# Minibinder variants against D-fructose-6-phosphate amidotransferase

Target, D-fructose-6-phosphate amidotransferase from Alphaproteobacteria (possibly one domain of it): MTMKPGYLLLDTVIDDPEGYEDYKAQVVPIVESFGGEYLIRGGDMTVEQDELWQPNRIVLLRFPSVAQAQAFLNSEAYAPIKAVRLANSRATAMVIEGL

Starting minibinder, 83 residues: MSLEQRILRAQQEEVLAELRIYFRQVRALNERLREIEERNGGHHHDHIPEGQRIEREIAPLQRIMGGLIGIYDALQDALIALQ

This is the structural model for those sequences.
Amino acid sequence: MTMKPGYLLLDTVIDDPEGYEDYKAQVVPIVESFGGEYLIRGGDMTVEQDELWQPNRIVLLRFPSVAQAQAFLNSEAYAPIKAVRLANSRATAMVIEGL
Amino acid sequence: MSLEQRILRAQQEEVLAELRIYFRQVRALNERLREIEERNGGHHHDHIPEGQRIEREIAPLQRIMGGLIGIYDALQDALIALQ
């Protein structure tokens, strides 16, 4: 049986780029400690269709499971880093079970 | 958007506004710590009295920010439940 990964997808508007860079640097080791891997981190994007919303900056993380993605999001290690993200940006974020 | 959803969003925006105020204070204090380290040859401020005082100012602000994140999360959970 193949274990299904958990994806964390974020679409972000950066309000304060300097503060957001601090977030970017601090979050990587924490993501990795929960087995997460960045698959997309603000790569160039061509928008094909935007009827539901206009995307901005996409981050896609893959975790070994939905449970691990949720553990990362709910962790004490992440909480102060989430504060940095929320202070400097706005986002829609979701965890999605993969194939 | 329902009236209940609008109220929860407004509360969430108030929490974020407060969070940004504390974040700016912490950022300013961290800038002072970097200045202290520069004056001290790049060495960490752990054993410098001015640095120790600044760290004591940062700690309660970080605790307040942690509490605000908890409130933000509860509001977000309530908003999701209304979808």
């Amino acid at each position: 049986m193949t274990m299904k990964p958990g994806y964390l997808l974020l679409d972000t508007v950066i309000d304060d780029p300097e503060g957001y860079e601090d977030y970017k640097a601090q979050v990587v080791p924490i993501v990795e400690s929960f087995g997460g891997e960045y698959l997309i981190r603000g790569g160039d994007m061509t928008v094909e269709q935007d009827e539901l919303w206009q995307p901005n900056r996409i981050v896609l993380l893959r975790f070994p499971s939905v449970a691990q993605a949720q553990a990362f999001l709910n962790s004490e290690a992440y909480a102060p880093i989430k504060a940095v993200r929320l202070a400097n940006s706005r986002a829609t974020a979701m965890v999605i079970e993969g194939l | 958007m329902s009236l209940e959803q609008r109220i929860l969003r407004a509360q969430q925006e108030e929490v974020l506004a407060e969070l940004r105020i504390y974040f700016r204070q912490v950022r300013a204090l961290n800038e002072r710590l970097r200045e202290i380290e520069e004056r001290n040859g790049g060495h960490h401020h752990d054993h410098i009295p001015e640095g120790q005082r600044i760290e004591r100012e940062i700690a309660p602000l970080q605790r307040i920010m942690g509490g605000l994140i908890g409130i933000y999360d509860a509001l977000q959970d309530a908003l999701i439940a209304l979808q």

The site centres on a helical stretch of the target, where A83, V84, L86 and A87 form a nonpolar patch between K82 and N88. Helix 1 of the binder meets the patch with L16, L19, R20 and F23, and helix 2 meets it with I69 and Y72. Salt bridges join binder R27 to D16 in a target loop, and binder D73 to target K82.

All structures and binding outcomes here are computed, not measured. Each mutant is made from the current lead, the best design so far, which at first is the starting minibinder.

## 1. R27T

Binder R27, on helix 1, forms a salt bridge with target D16. The R27T mutant is compared with the current lead, and its predicted binding is worse. It has no reliable bound structure to inspect, but threonine is short and neutral, so loss of the charge pair is the likely cost. R27 stays.

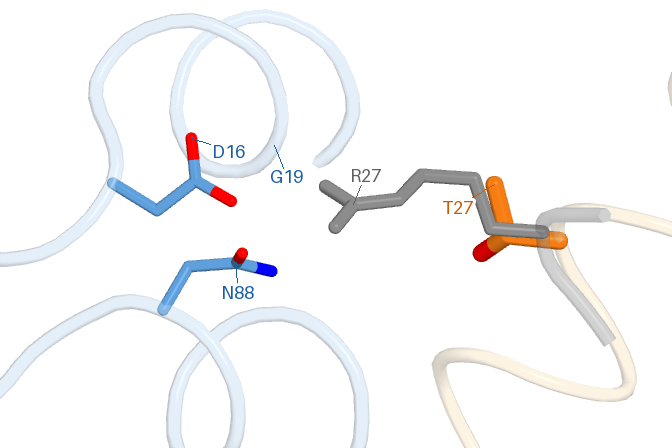
R27T, with the old side chain in gray, the new one in orange, and target D16, G19 and N88 in blue. The close-ups each come from a single predicted structure, whose polar contacts are dashed; only those that persist from model to model count as bonds in the text.

## 2. R20V

Binder R20, on helix 1, lies against target A87. What R20V does, basically, is reduce predicted binding sharply. The mutant cannot be placed on the target with confidence. Valine may be too short to cover A87 as the arginine stem does, and it also removes a charge and is less at home in a helix. The lead keeps R20.

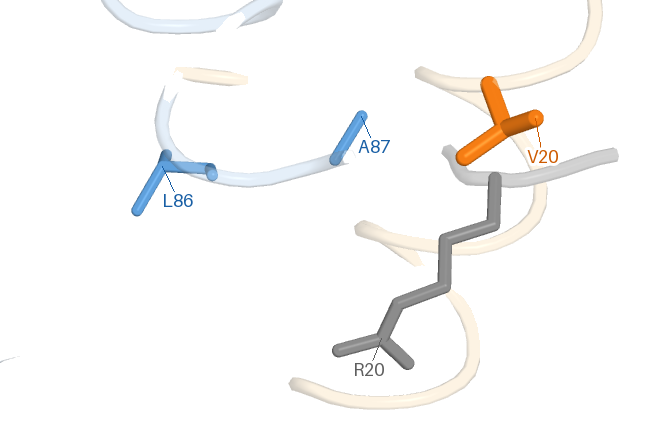
R20V beside target L86 and A87.

## 3. D73Q

Binder D73, on helix 2, pairs with the positive charge of target K82. With D73Q, modelled binding suffers heavily. No dependable pose emerges. Glutamine can form hydrogen bonds but carries no charge, which suggests that polarity alone cannot stand in for the salt bridge. The change is dropped.

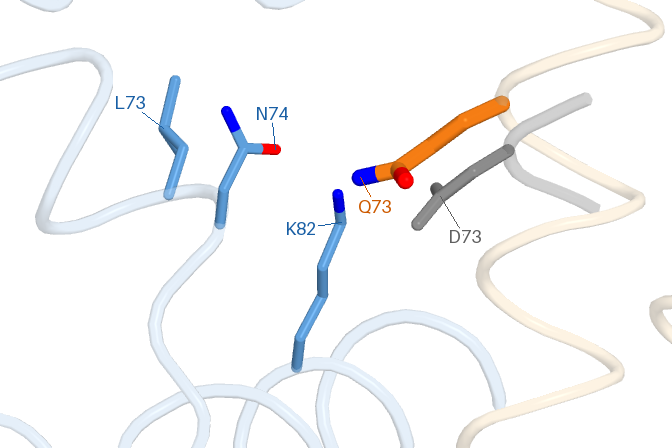
D73Q with target L73, N74 and K82.

## 4. F23M

The ring of binder F23, on helix 1, rests on target V84, A87 and N88. Set against the current lead, F23M is predicted to bind less well. Its contacts are uncertain. Methionine is still hydrophobic, but a thin, flexible chain probably covers this surface less well than a broad, rigid ring. F23 remains.

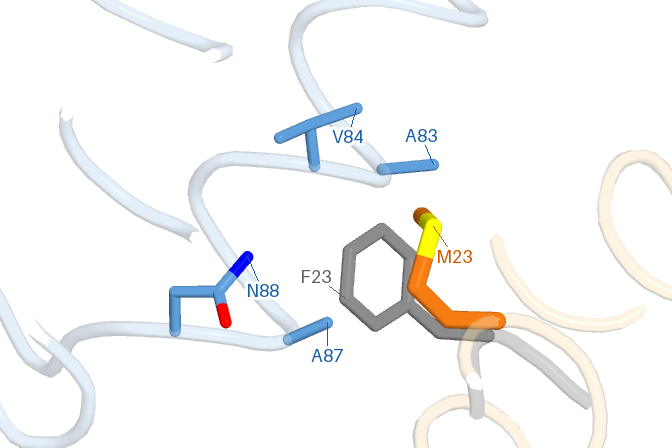
F23M next to target A83, V84, A87 and N88.

## 5. Y72S

Binder Y72, on helix 2, leans on target L86. The effect of Y72S is to weaken computed binding. The model settles on no clear complex, though a small polar serine would presumably leave bare the part of L86 that tyrosine covers. Y72 is retained.

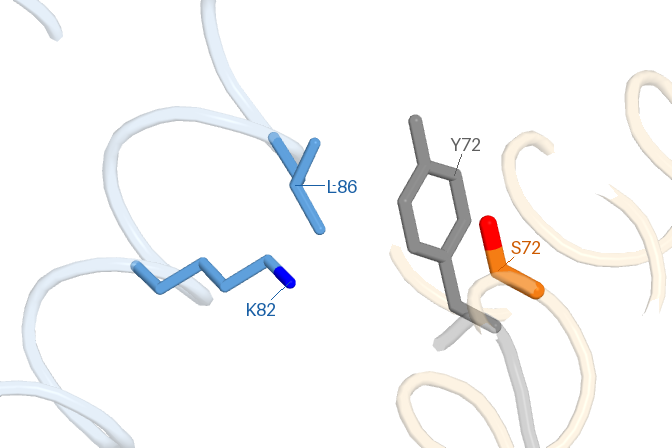
Y72S near target K82 and L86.

## 6. G66V

Binder G66, on helix 2, has no consistent contact with the target. In the case of G66V, predicted binding improves. The valine sits against target A79 and P80, and the neighbouring binder residue M65 now touches target A83.

The gain probably comes from extending the nonpolar interface along the target helix. Replacing a flexible glycine may also steady helix 2. G66V becomes the current lead.

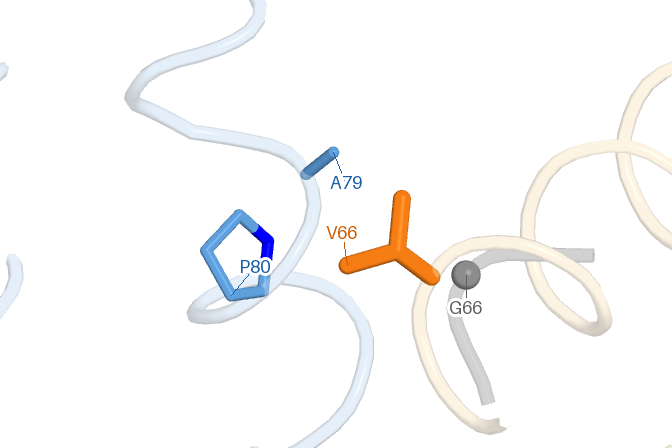
G66V with target A79 and P80.

## 7. I69N

In the current lead, binder I69 on helix 2 touches target K82, A83 and L86. The I69N mutant is weighed against that lead, and its computed binding is about equivalent. Asparagine stays against K82 and A83, loses L86, and makes a hydrogen bond to the backbone of target A79. The new bond may roughly offset the lost nonpolar contact. The change is not carried forward.

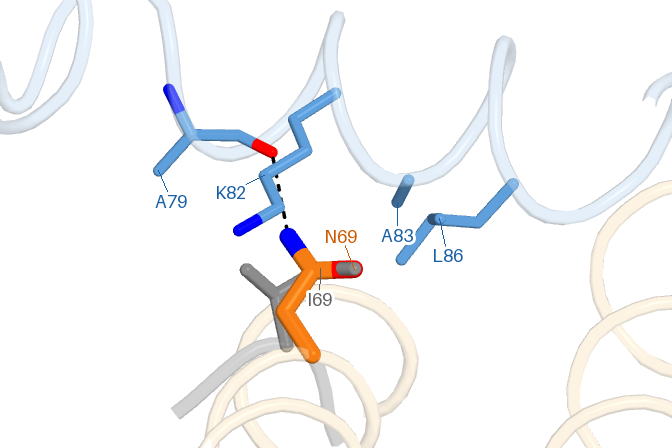
I69N among target A79, K82, A83 and L86.

## 8. L19F

Binder L19, on helix 1, nestles against target A83, L86 and A87. What L19F does is lower predicted binding. The ring touches the same residues, while binder R20 gains a salt bridge with target D15 and hydrogen bonds to the backbone of target L86 and S89. However, binder F23 loses target G19 and N88, and binder M65 loses target A83.

The larger side chain seems to shift the binder, at a cost in packing that the new polar contacts do not repay. L19 stays.

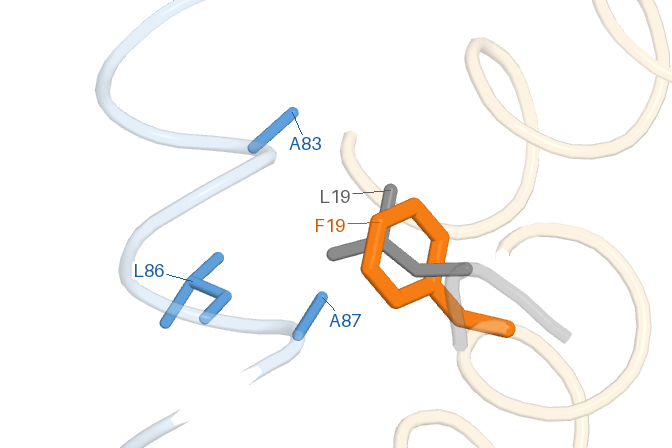
L19F facing target A83, L86 and A87.

## 9. F23R

In the current lead, binder F23 spans target G19, V84, A87 and N88. With F23R, expected binding suffers badly. There is no trustworthy pose for this mutant. A likely difficulty is that arginine brings a strongly hydrated charge to a largely nonpolar surface and gives up the ring that fits it. The lead is unchanged.

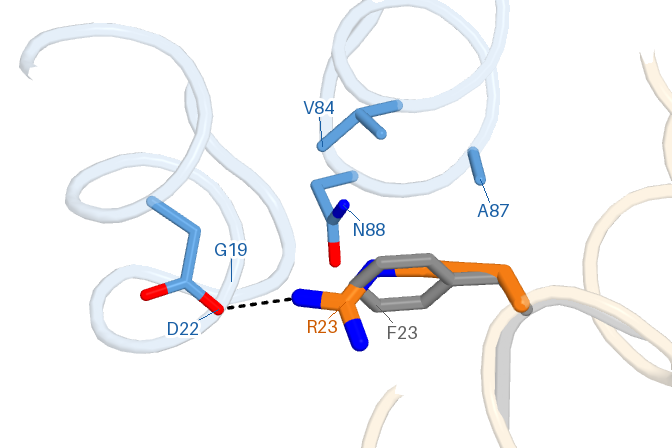
F23R with target G19, D22, V84, A87 and N88.

## 10. F23L

F23L puts leucine in place of the same ring, which covers target G19, V84, A87 and N88. The mutant is assessed against the current lead, and its predicted binding is far worse. Leucine reaches only V84. Binder L19 also loses target L86 and A87, and the salt bridge from binder R27 to target D16 disappears.

Hydrophobic character alone appears insufficient here, and the ring's shape may help seat the rest of helix 1. F23 is kept.

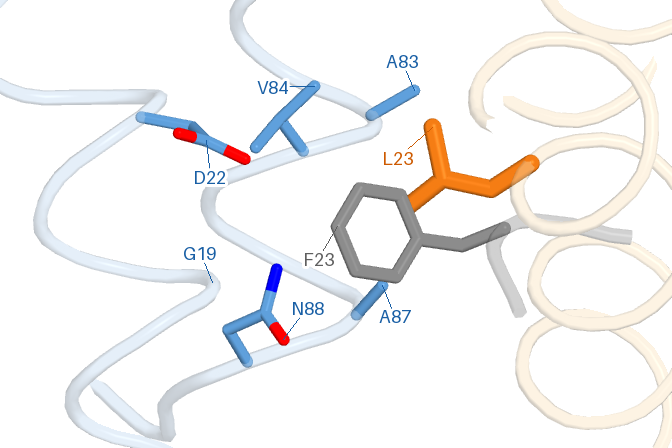
F23L with target G19, D22, A83, V84, A87 and N88.

## 11. D73E

D73E lengthens the binder's acidic partner for target K82 by one methylene group. What this does is cut modelled binding steeply. The bound arrangement is uncertain, so contacts cannot explain the result. Since glutamate keeps the charge and, like glutamine, fares poorly, the position probably depends on the shorter reach of aspartate. D73 stays.

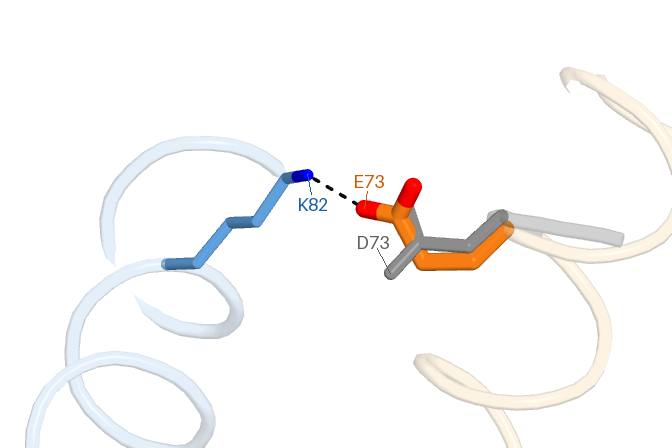
D73E opposite target K82.

## 12. L16R

Binder L16, on helix 1, makes a nonpolar contact with target L86. As for L16R, predicted binding improves. The arginine forms hydrogen bonds to the backbone of target L86 and S89, and binder R20 picks up a salt bridge with target D15.

The target helix gives way to a strand here, and the end of a helix often leaves carbonyl oxygens free. A long, positively charged hydrogen-bond donor plausibly suits them better than leucine does. The current lead is now L16R/G66V.

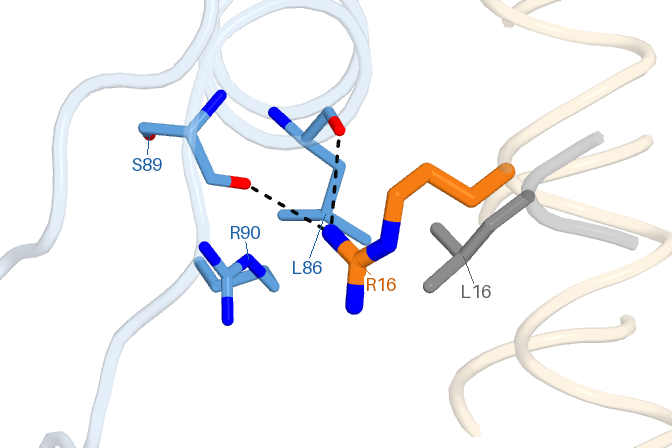
L16R beside target L86, S89 and R90.

## 13. L19F

L19F is now made with R16 present, in a lead where binder L19 touches target A83 and L86. Against this lead, the mutant's computed binding is judged worse. The ring adds target A87, but binder R16 loses its backbone hydrogen bonds and instead lies against target L86 and R90, close to the like charge of R90. Binder F23 also loses target G19.

Extra bulk again seems to unsettle the neighbours. The change is not kept.

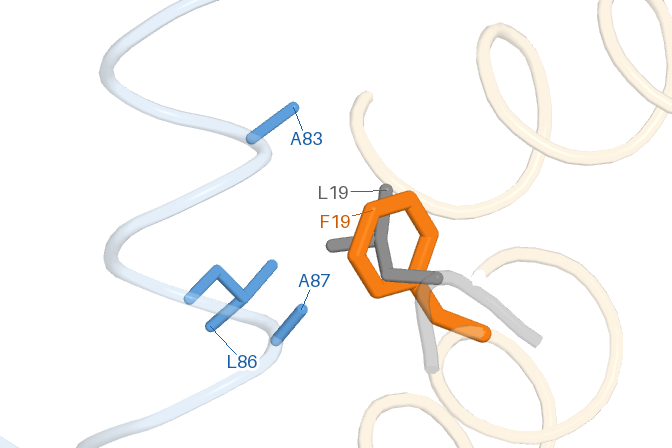
L19F alongside target A83, L86 and A87.

## 14. I69V

I69V trims one carbon from binder I69, which contacts target K82, A83 and L86. What it does, basically, is boost predicted binding. Valine keeps K82 and A83 but no longer reaches L86, and binder R20 loses its salt bridge with target D15.

These losses do not explain the gain. One possibility is that a smaller, still nonpolar side chain lets the helices settle together more easily. L16R/G66V/I69V becomes the current lead.

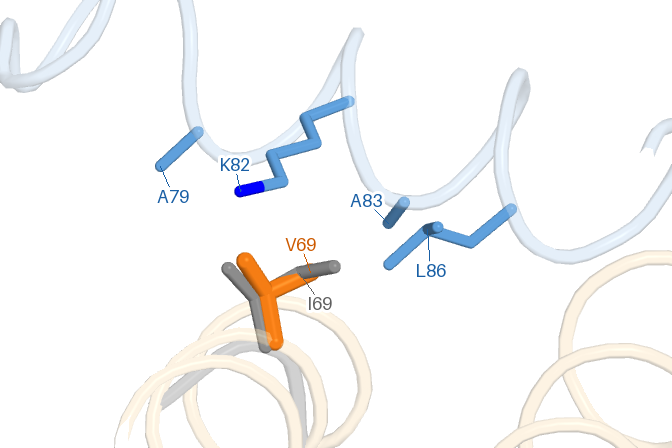
I69V with target A79, K82, A83 and L86.

## 15. L19F

With V69 in place, binder L19 sits on target A83, L86 and A87. On the matter of L19F in this setting, predicted binding suffers greatly. Phenylalanine keeps the same partners, binder R16 gains contact with target R90, and binder R20 regains the salt bridge with target D15.

The contacts do not account for so large a drop, although the ring may simply be too bulky for the middle of the interface. L19 remains.

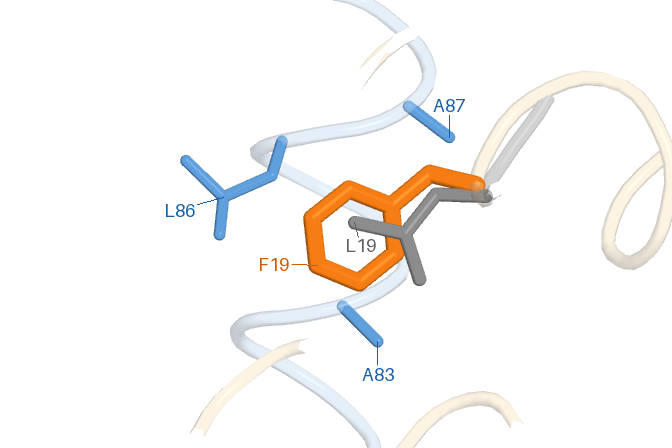
L19F in close-up with target A83, L86 and A87.

## 16. V66F

Binder V66, on helix 2, rests on target A79 and P80. The V66F mutant is compared with the current lead, and its modelled binding is worse. The ring holds P80 but loses A79. Binder R20 comes away from target A87, while binder R16 gains contact with target R90. This spot probably fits a compact side chain better than a large ring. V66 stays.

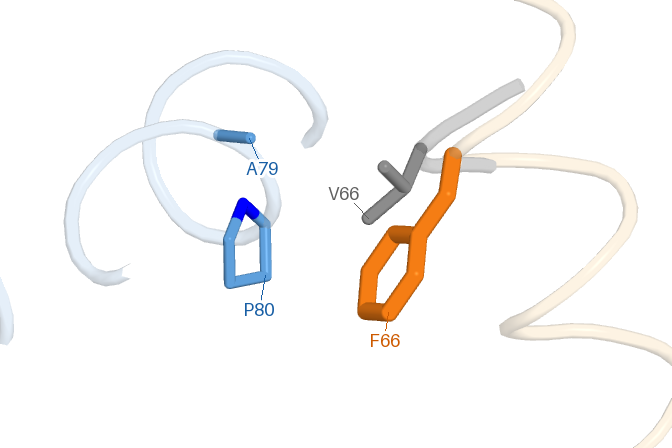
V66F next to target A79 and P80.

## The best design and what the target wants

The top-ranked design is L16R/G66V/I69V. Its predicted binding is far better than that of the starting minibinder, and its interface is modelled with confidence.

Final sequence: MSLEQRILRAQQEEVRAELRIYFRQVRALNERLREIEERNGGHHHDHIPEGQRIEREIAPLQRIMVGLVGIYDALQDALIALQ

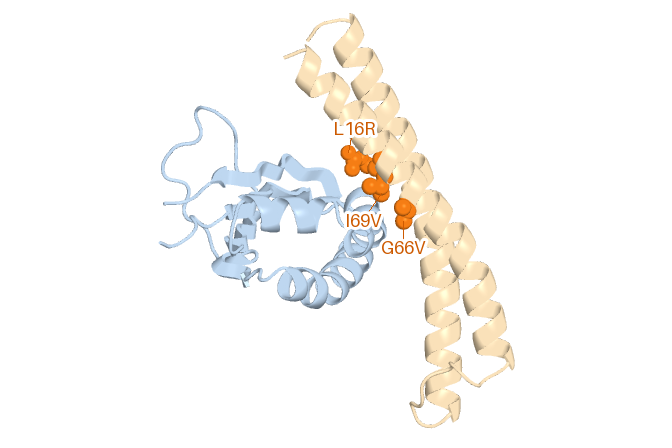
The whole final complex, with the target in pale blue, the binder in pale orange, and the side chains changed by L16R/G66V/I69V as orange spheres.

The predictions favor a closely sized nonpolar face against the target helix from A79 to N88. On binder helix 1, that means leucine at 19 over target A83, L86 and A87, and phenylalanine at 23 across target G19, V84, A87 and N88. On helix 2, it means compact valines at 66, against target A79 and P80, and at 69, against target K82 and A83. Binder Y72 covers target L86, and binder M65, which is never varied, touches target A83.

Around this core, they favor arginine at binder position 16 for the backbone of target L86 and S89, at 20 over target A87, and at 27, which pairs with target D16 and E18 in the final model. Aspartate at binder position 73 is the preferred partner for target K82.

The changes to avoid in the binder, as predicted, are a bulky phenylalanine at 19 or 66, a nonaromatic replacement at 23, short side chains at 20, 27 or 72, and a longer one at 73, even with its charge preserved. Added contacts do not reliably improve predicted binding, and the fit of each side chain appears to matter more.